The target was a DUF1127 domain-containing protein from Rhodobacterales.

Target sequence: MAYTTDTRSAGLGQRIAALRASLADRVAKSKIYRTTFNELQALTDRDLADLGISRSMIKRIAIEASEAK

Starting nanobody, numbered sequentially along the chain: QVQLVESGGGLVQAGGSLTLSCVASGRTSRIYDVGWFRQAPGKEREFVAAINWSGGSTNYADSVKGRFTISRDDAKNTVYLQMNSLKPEETAVYYCAASLLRYVFHIFPELLYWGQGTQVTVSS

Here is the predicted structure of the unmutated complex.
Amino acid sequence: MAYTTDTRSAGLGQRIAALRASLADRVAKSKIYRTTFNELQALTDRDLADLGISRSMIKRIAIEASEAK
Amino acid sequence: QVQLVESGGGLVQAGGSLTLSCVASGRTSRIYDVGWFRQAPGKEREFVAAINWSGGSTNYADSVKGRFTISRDDAKNTVYLQMNSLKPEETAVYYCAASLLRYVFHIFPELLYWGQGTQVTVSS
């Protein structure tokens, strides 16, 4: 079988690098999400009222923070 | 729960210098970042500089890098903005802002505590 995928070998190196970059991005976004969510949850009702935030908004805010980079 | 009071604004000639102060009071132990925004007439409020409250790391808008310096005095709960080589286009109301959240300072101005602002006017 002379059917080989030399581009598969070169493409494998690029695919591994892309996977590493994608994983790093997902880890960074997860850290931002968890940190923001936990910090908002830990605020008092008074703090949330001062900022104009209800507890029902916390998840959406944490998602937006994680996506904004 | 957090109050911010700016001072130090005024009239200065182009090329001159000015130091703004922002005194924080209330529940300051929970602050992560303090910084400055500015709003020129008819323009949107824009980020100028920020300092991490505990670690002291700083971040600057590209337009002011090398000319403005943000610093902090822990004992006085005060953040300073030293503005050098001022340009007429930097005429604006300068606002101090503080965040209780680690990652939102640039992203969600509506989640920040705000001061009332101090006018800076740079004349030609």

All structures and effects on binding were computed by modelling the interface, and none was measured.

The first variant combined p.Tyr103His and p.Leu111Met in the nanobody's CDR3 and was disfavored by the calculation. Tyr103 had rested against target Ile32 and Thr35, and Leu111 against target Ile53. The variant could not be placed reliably on the target, and neither replacement could be blamed separately.

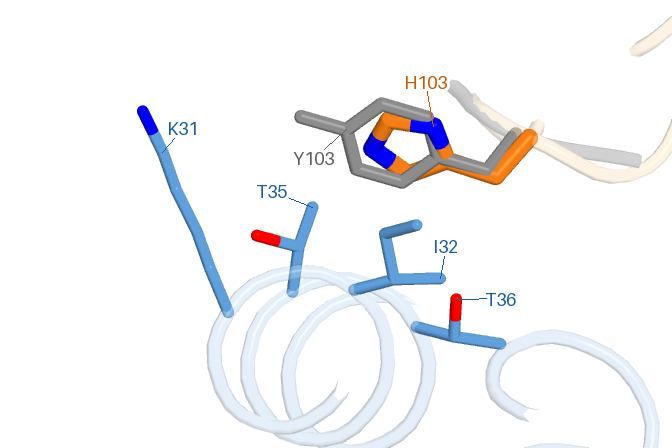
The p.Tyr103His replacement near target Ile32 and Thr35, with the old side chain gray, the new one orange and target residues blue. These views use one predicted model apiece and draw its polar contacts as dashes; the text counts only contacts that most of the models share.

On its own, p.Tyr103Gly was predicted to diminish binding greatly. No dependable pose emerged. Glycine removed the ring that had covered target Ile32 and Thr35, probably sacrificing nonpolar contact while also loosening the loop.

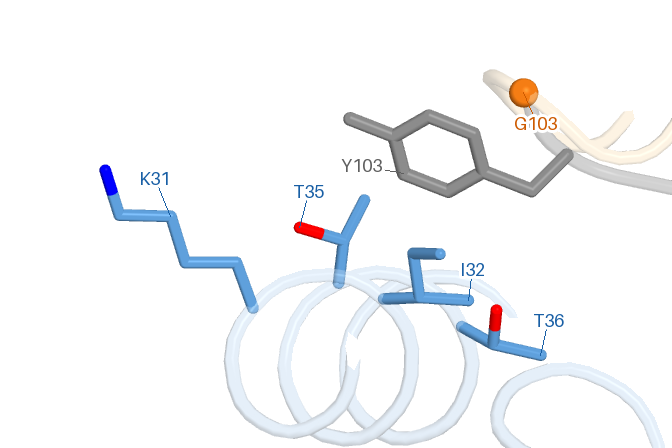
The p.Tyr103Gly replacement near target Ile32 and Thr35.

Pairing p.Tyr32His in CDR1 with p.Ile107Arg in CDR3 gave a predicted gain. His32 only grazed target Glu39, against which the tyrosine had packed. Arg107 kept the isoleucine's contact with target Ala68 and added a hydrogen bond to its backbone, a plausible benefit of a long side chain with a polar tip. Both replacements entered the working design, their separate contributions unresolved.

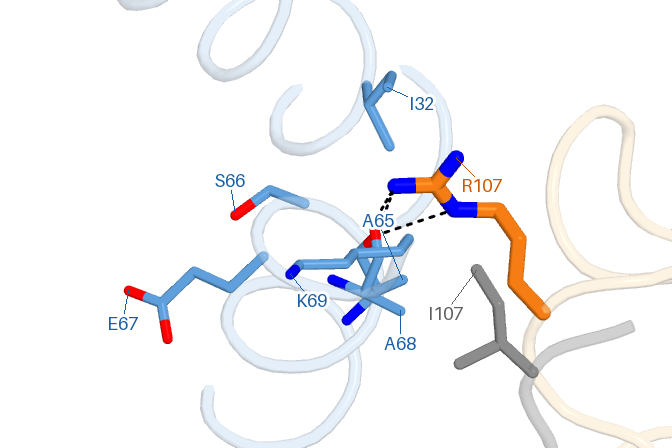
The p.Ile107Arg replacement near target Ala65, Ala68 and Lys69.

With p.Phe108Ile in CDR3, predicted affinity increased. Isoleucine lay against target Glu64 and Ala65, as phenylalanine had, and the neighboring Arg107 now also reached Ala65. The smaller side chain may have let the loop settle better on this helix. Elsewhere, nanobody Gln1 lost contact with target Arg46, and nanobody Arg27 came close to that like-charged residue. The replacement was kept.

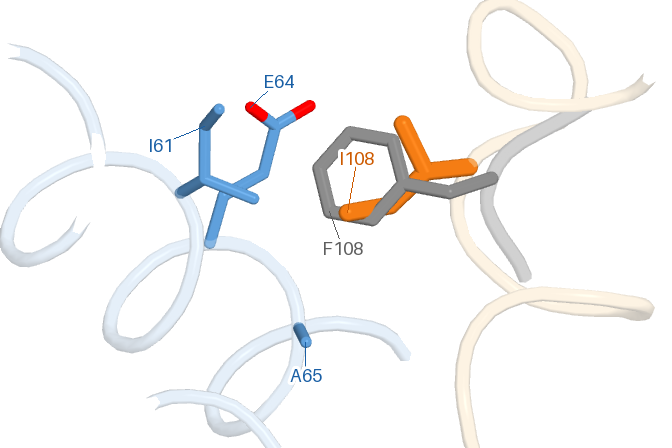
The p.Phe108Ile replacement near target Ile61, Glu64 and Ala65.

The replacement p.Tyr103Arg produced a large predicted loss. As with glycine, the model found no trustworthy pose. A flexible, charged side chain was presumably a poor substitute for an aromatic ring over target Ile32 and Thr35.

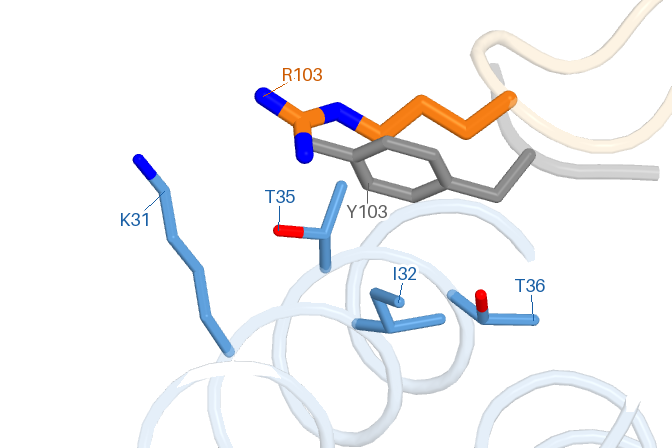
The p.Tyr103Arg replacement near target Lys31, Ile32 and Thr35.

A variant carrying p.Val34Met in CDR1 and the reversion p.Arg107Ile was predicted to impair binding. Residue 34 had no consistent target contact in either form. Ile107 touched target Ala68 but missed Ala65, and nanobody Arg102 left target Thr35, although some contacts formed elsewhere. This was consistent with arginine suiting position 107, but an indirect effect of Met34 could not be excluded.

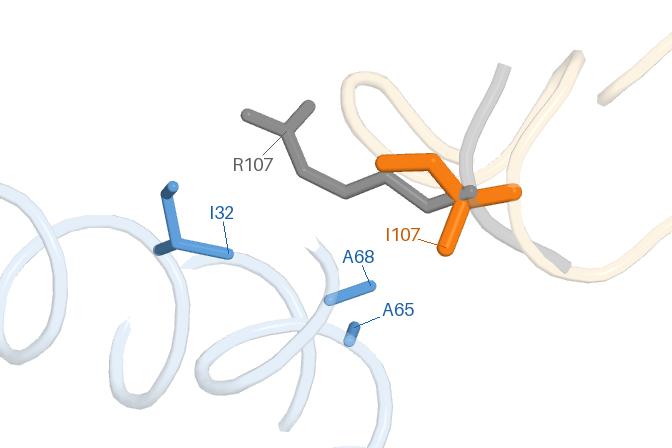
The p.Arg107Ile replacement near target Ala65 and Ala68.

Introducing p.Leu101Trp into CDR3 was strongly disfavored by the calculation. Leucine had fitted against target Glu39 and Leu40, whereas the tryptophan variant had no reliable pose. The bulky indole may have been too large for this part of the helix.

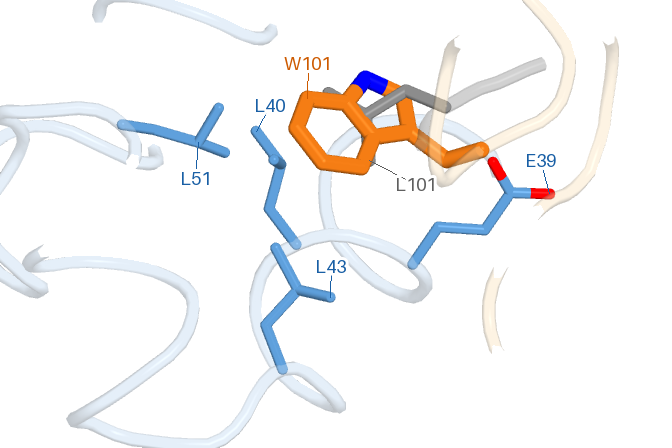
The p.Leu101Trp replacement near target Glu39, Leu40, Leu43 and Leu51.

The CDR3 replacement p.Leu112Asn was predicted to boost binding. Neither side chain made lasting contact with the target, so the contacts did not explain the result, though an effect on loop conformation was possible. Asn112 joined the working design.

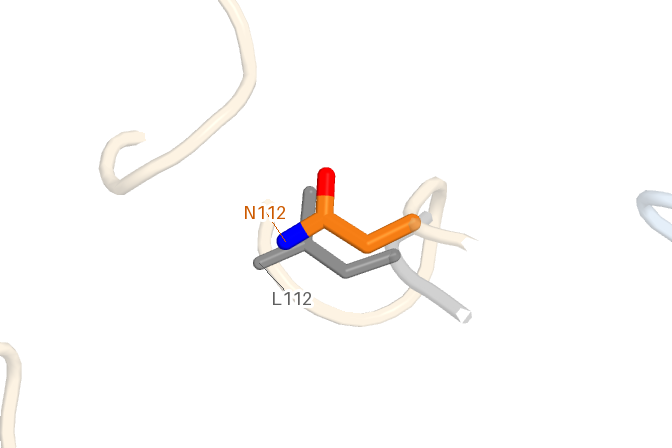
The p.Leu112Asn replacement, with no target residue near enough to be drawn.

When p.Leu101Tyr was combined with p.Leu111Val, predicted affinity decreased sharply. The leucines had contacted target Glu39 and Leu40, and Ile53, respectively; without them the pose was uncertain. Another ring at position 101 recalled the tryptophan result, although Val111 may have contributed.

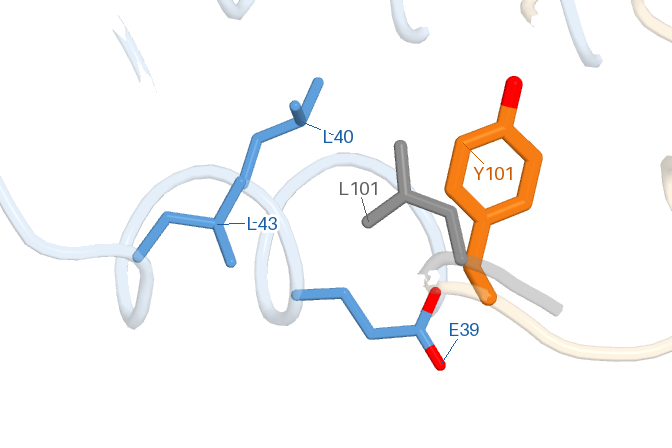
The p.Leu101Tyr replacement near target Glu39, Leu40 and Leu43, with the variant superposed on the earlier design's pose.

The adjacent replacements p.Leu101Arg and p.Arg102Tyr brought a large predicted loss. Arg101 hydrogen-bonded to the backbone of target Glu39 and touched Leu43 but gave up Leu40. Tyr102 retained the backbone hydrogen bond to Glu39 while losing Thr35. The nanobody shifted, and its Tyr103, Arg107 and Ile108 parted from target Ile32, Ala68 and Glu64, respectively. The new contacts apparently could not offset the disrupted packing.

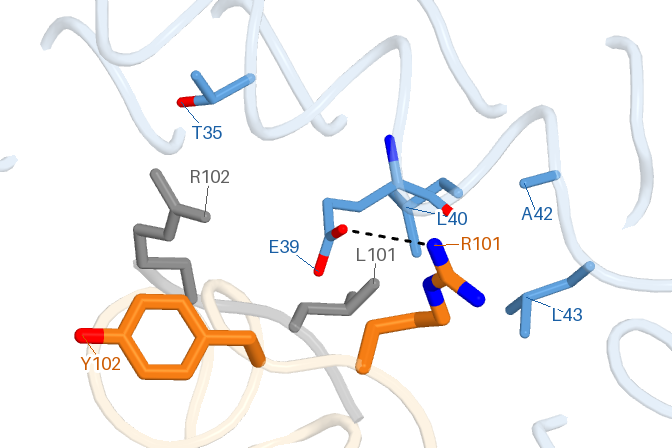
The p.Leu101Arg and p.Arg102Tyr replacements near target Thr35, Glu39, Leu40 and Leu43.

Together, p.Leu100Val and p.Ile108Thr in CDR3 were predicted to diminish binding. Valine lost the leucine's faint contact with target Leu43. Threonine still met target Glu64 and Ala65 but offered less nonpolar surface, and nanobody Glu110 approached the similarly charged Glu64. Poorer packing or charge repulsion could have been responsible.

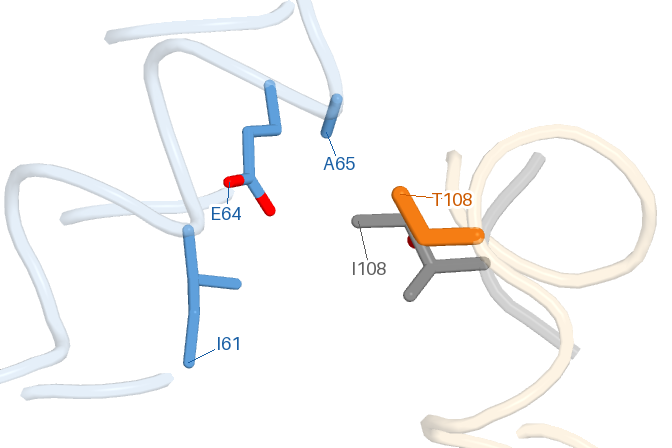
The p.Ile108Thr replacement near target Ile61, Glu64 and Ala65.

The variant with p.Tyr103Trp and p.Tyr113Glu, both in CDR3, was predicted to impair binding severely. Tryptophan preserved the contacts with target Ile32 and Thr35, and nanobody Leu111 gained one with Ile61. Glu113, however, only brushed target Asp50 and Leu51, where tyrosine had packed against Leu51. Exchanging a ring for a carboxylate beside an aspartate was a plausible cause, but tryptophan was not tested alone.

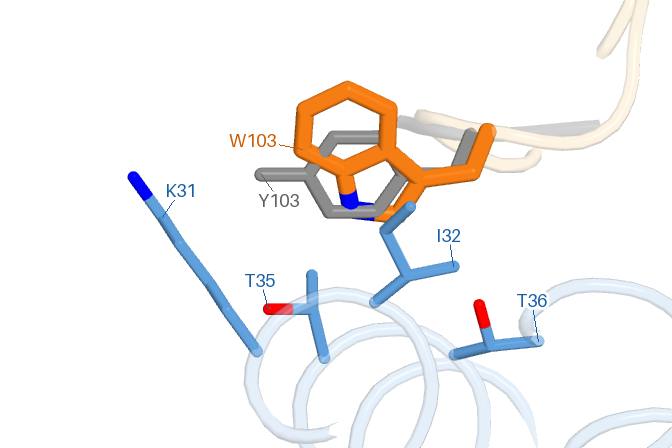
The p.Tyr103Trp replacement near target Ile32 and Thr35.

For p.Leu101Ile with p.Leu111Glu, predicted affinity decreased substantially. Ile101 added target Thr36 and Leu43 to the leucine's partners, Glu111 remained against target Ile53, and nanobody Arg107 hydrogen-bonded to the backbone of Ala65 and Ala68. These richer contacts did not account for the result. Placing a charge against Ile53 may have been costly, as may the altered branching at position 101.

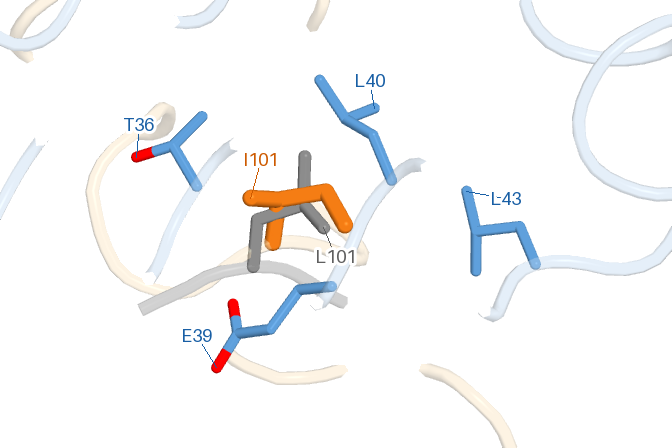
The p.Leu101Ile replacement near target Thr36, Glu39, Leu40 and Leu43.

Combining p.Arg27Tyr in CDR1 with p.Leu111Phe was heavily disfavored by the calculation. No credible pose was obtained. Tyrosine could not reproduce the arginine's salt bridge with target Asp47, and phenylalanine brought extra bulk toward target Ile53; either might have unsettled the complex.

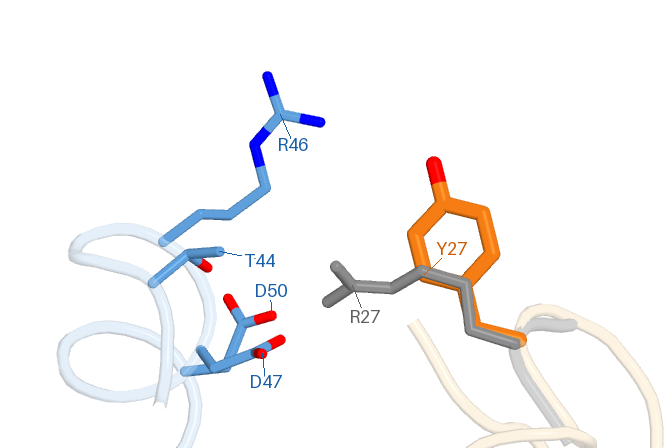
The p.Arg27Tyr replacement near target Arg46, Asp47 and Asp50, with the variant superposed on the earlier design's pose.

The single replacement p.Leu111Ala left predicted binding essentially unchanged. Alanine made only marginal contact with target Leu51 and Ile53, while nanobody Ile108 gained Ile61 and Gln1 lost Asp50. Leucine's packing therefore seemed dispensable, suggesting that earlier losses involving position 111 arose from the accompanying replacements or from unsuitable new side chains. The working design retained Leu111.

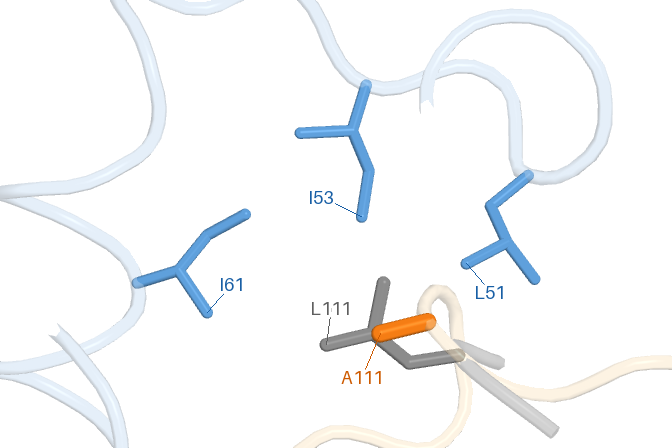
The p.Leu111Ala replacement near target Leu51, Ile53 and Ile61.

The pair p.Leu100Ile and p.Arg102Ser was predicted to improve binding. Ile100 lightly touched target Leu51 as well as Leu43. Ser102 gave up the arginine's contact with target Thr35 but kept the backbone hydrogen bond to Glu39 and added another to the same residue, while nanobody Leu101 no longer packed against Glu39. A short hydroxyl side chain may have suited the glutamate, though the credit could not be divided. Both replacements were adopted.

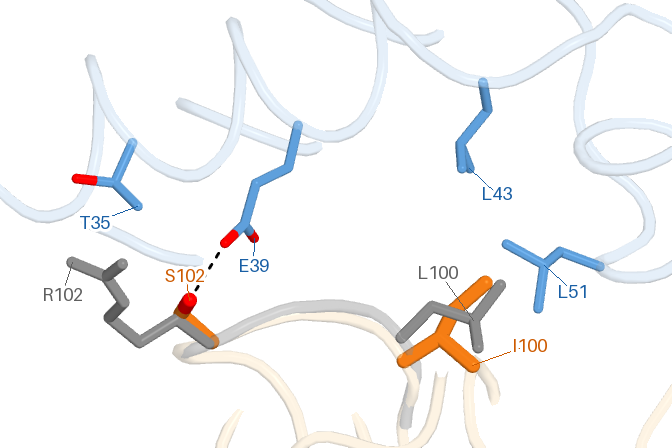
The p.Arg102Ser and p.Leu100Ile replacements near target Thr35, Glu39, Leu43 and Leu51.

This was the best design overall, carrying p.Tyr32His, p.Leu100Ile, p.Arg102Ser, p.Ile107Arg, p.Phe108Ile and p.Leu112Asn. Its interface was modelled with confidence, and it showed a large predicted gain over the starting nanobody.

Final sequence: QVQLVESGGGLVQAGGSLTLSCVASGRTSRIHDVGWFRQAPGKEREFVAAINWSGGSTNYADSVKGRFTISRDDAKNTVYLQMNSLKPEETAVYYCAASILSYVFHRIPELNYWGQGTQVTVSS

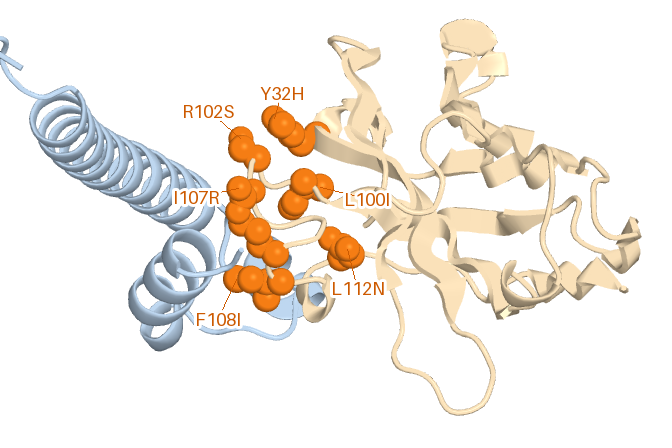
The whole final complex, with the target pale blue, the nanobody pale orange and side chains differing from the start shown as orange spheres.

For this target, the predictions favored a mostly nonpolar CDR3 surface supported by a few polar anchors. Its core was Leu101 on target Leu40 and Tyr103 on target Ile32 and Thr35. Around these, the preferred design placed a compact hydrophobic residue at 108 against target Glu64 and Ala65, a long arginine at 107 across Ala65 and Ala68, and an aromatic ring at 113 on Leu51. Ser102 hydrogen-bonded to target Glu39, and Arg27 and Arg30 of CDR1 formed salt bridges with target Asp47. Asparagine was preferred to leucine at 112 without direct contact, and position 111 tolerated alanine.

The clearest things to avoid were tryptophan at 101 and glycine or arginine at 103, each strongly disfavored on its own. Paired replacements also cautioned, less conclusively, against other departures from Leu101, glutamate at 111 or 113, threonine at 108 and removal of the positive charge at 27.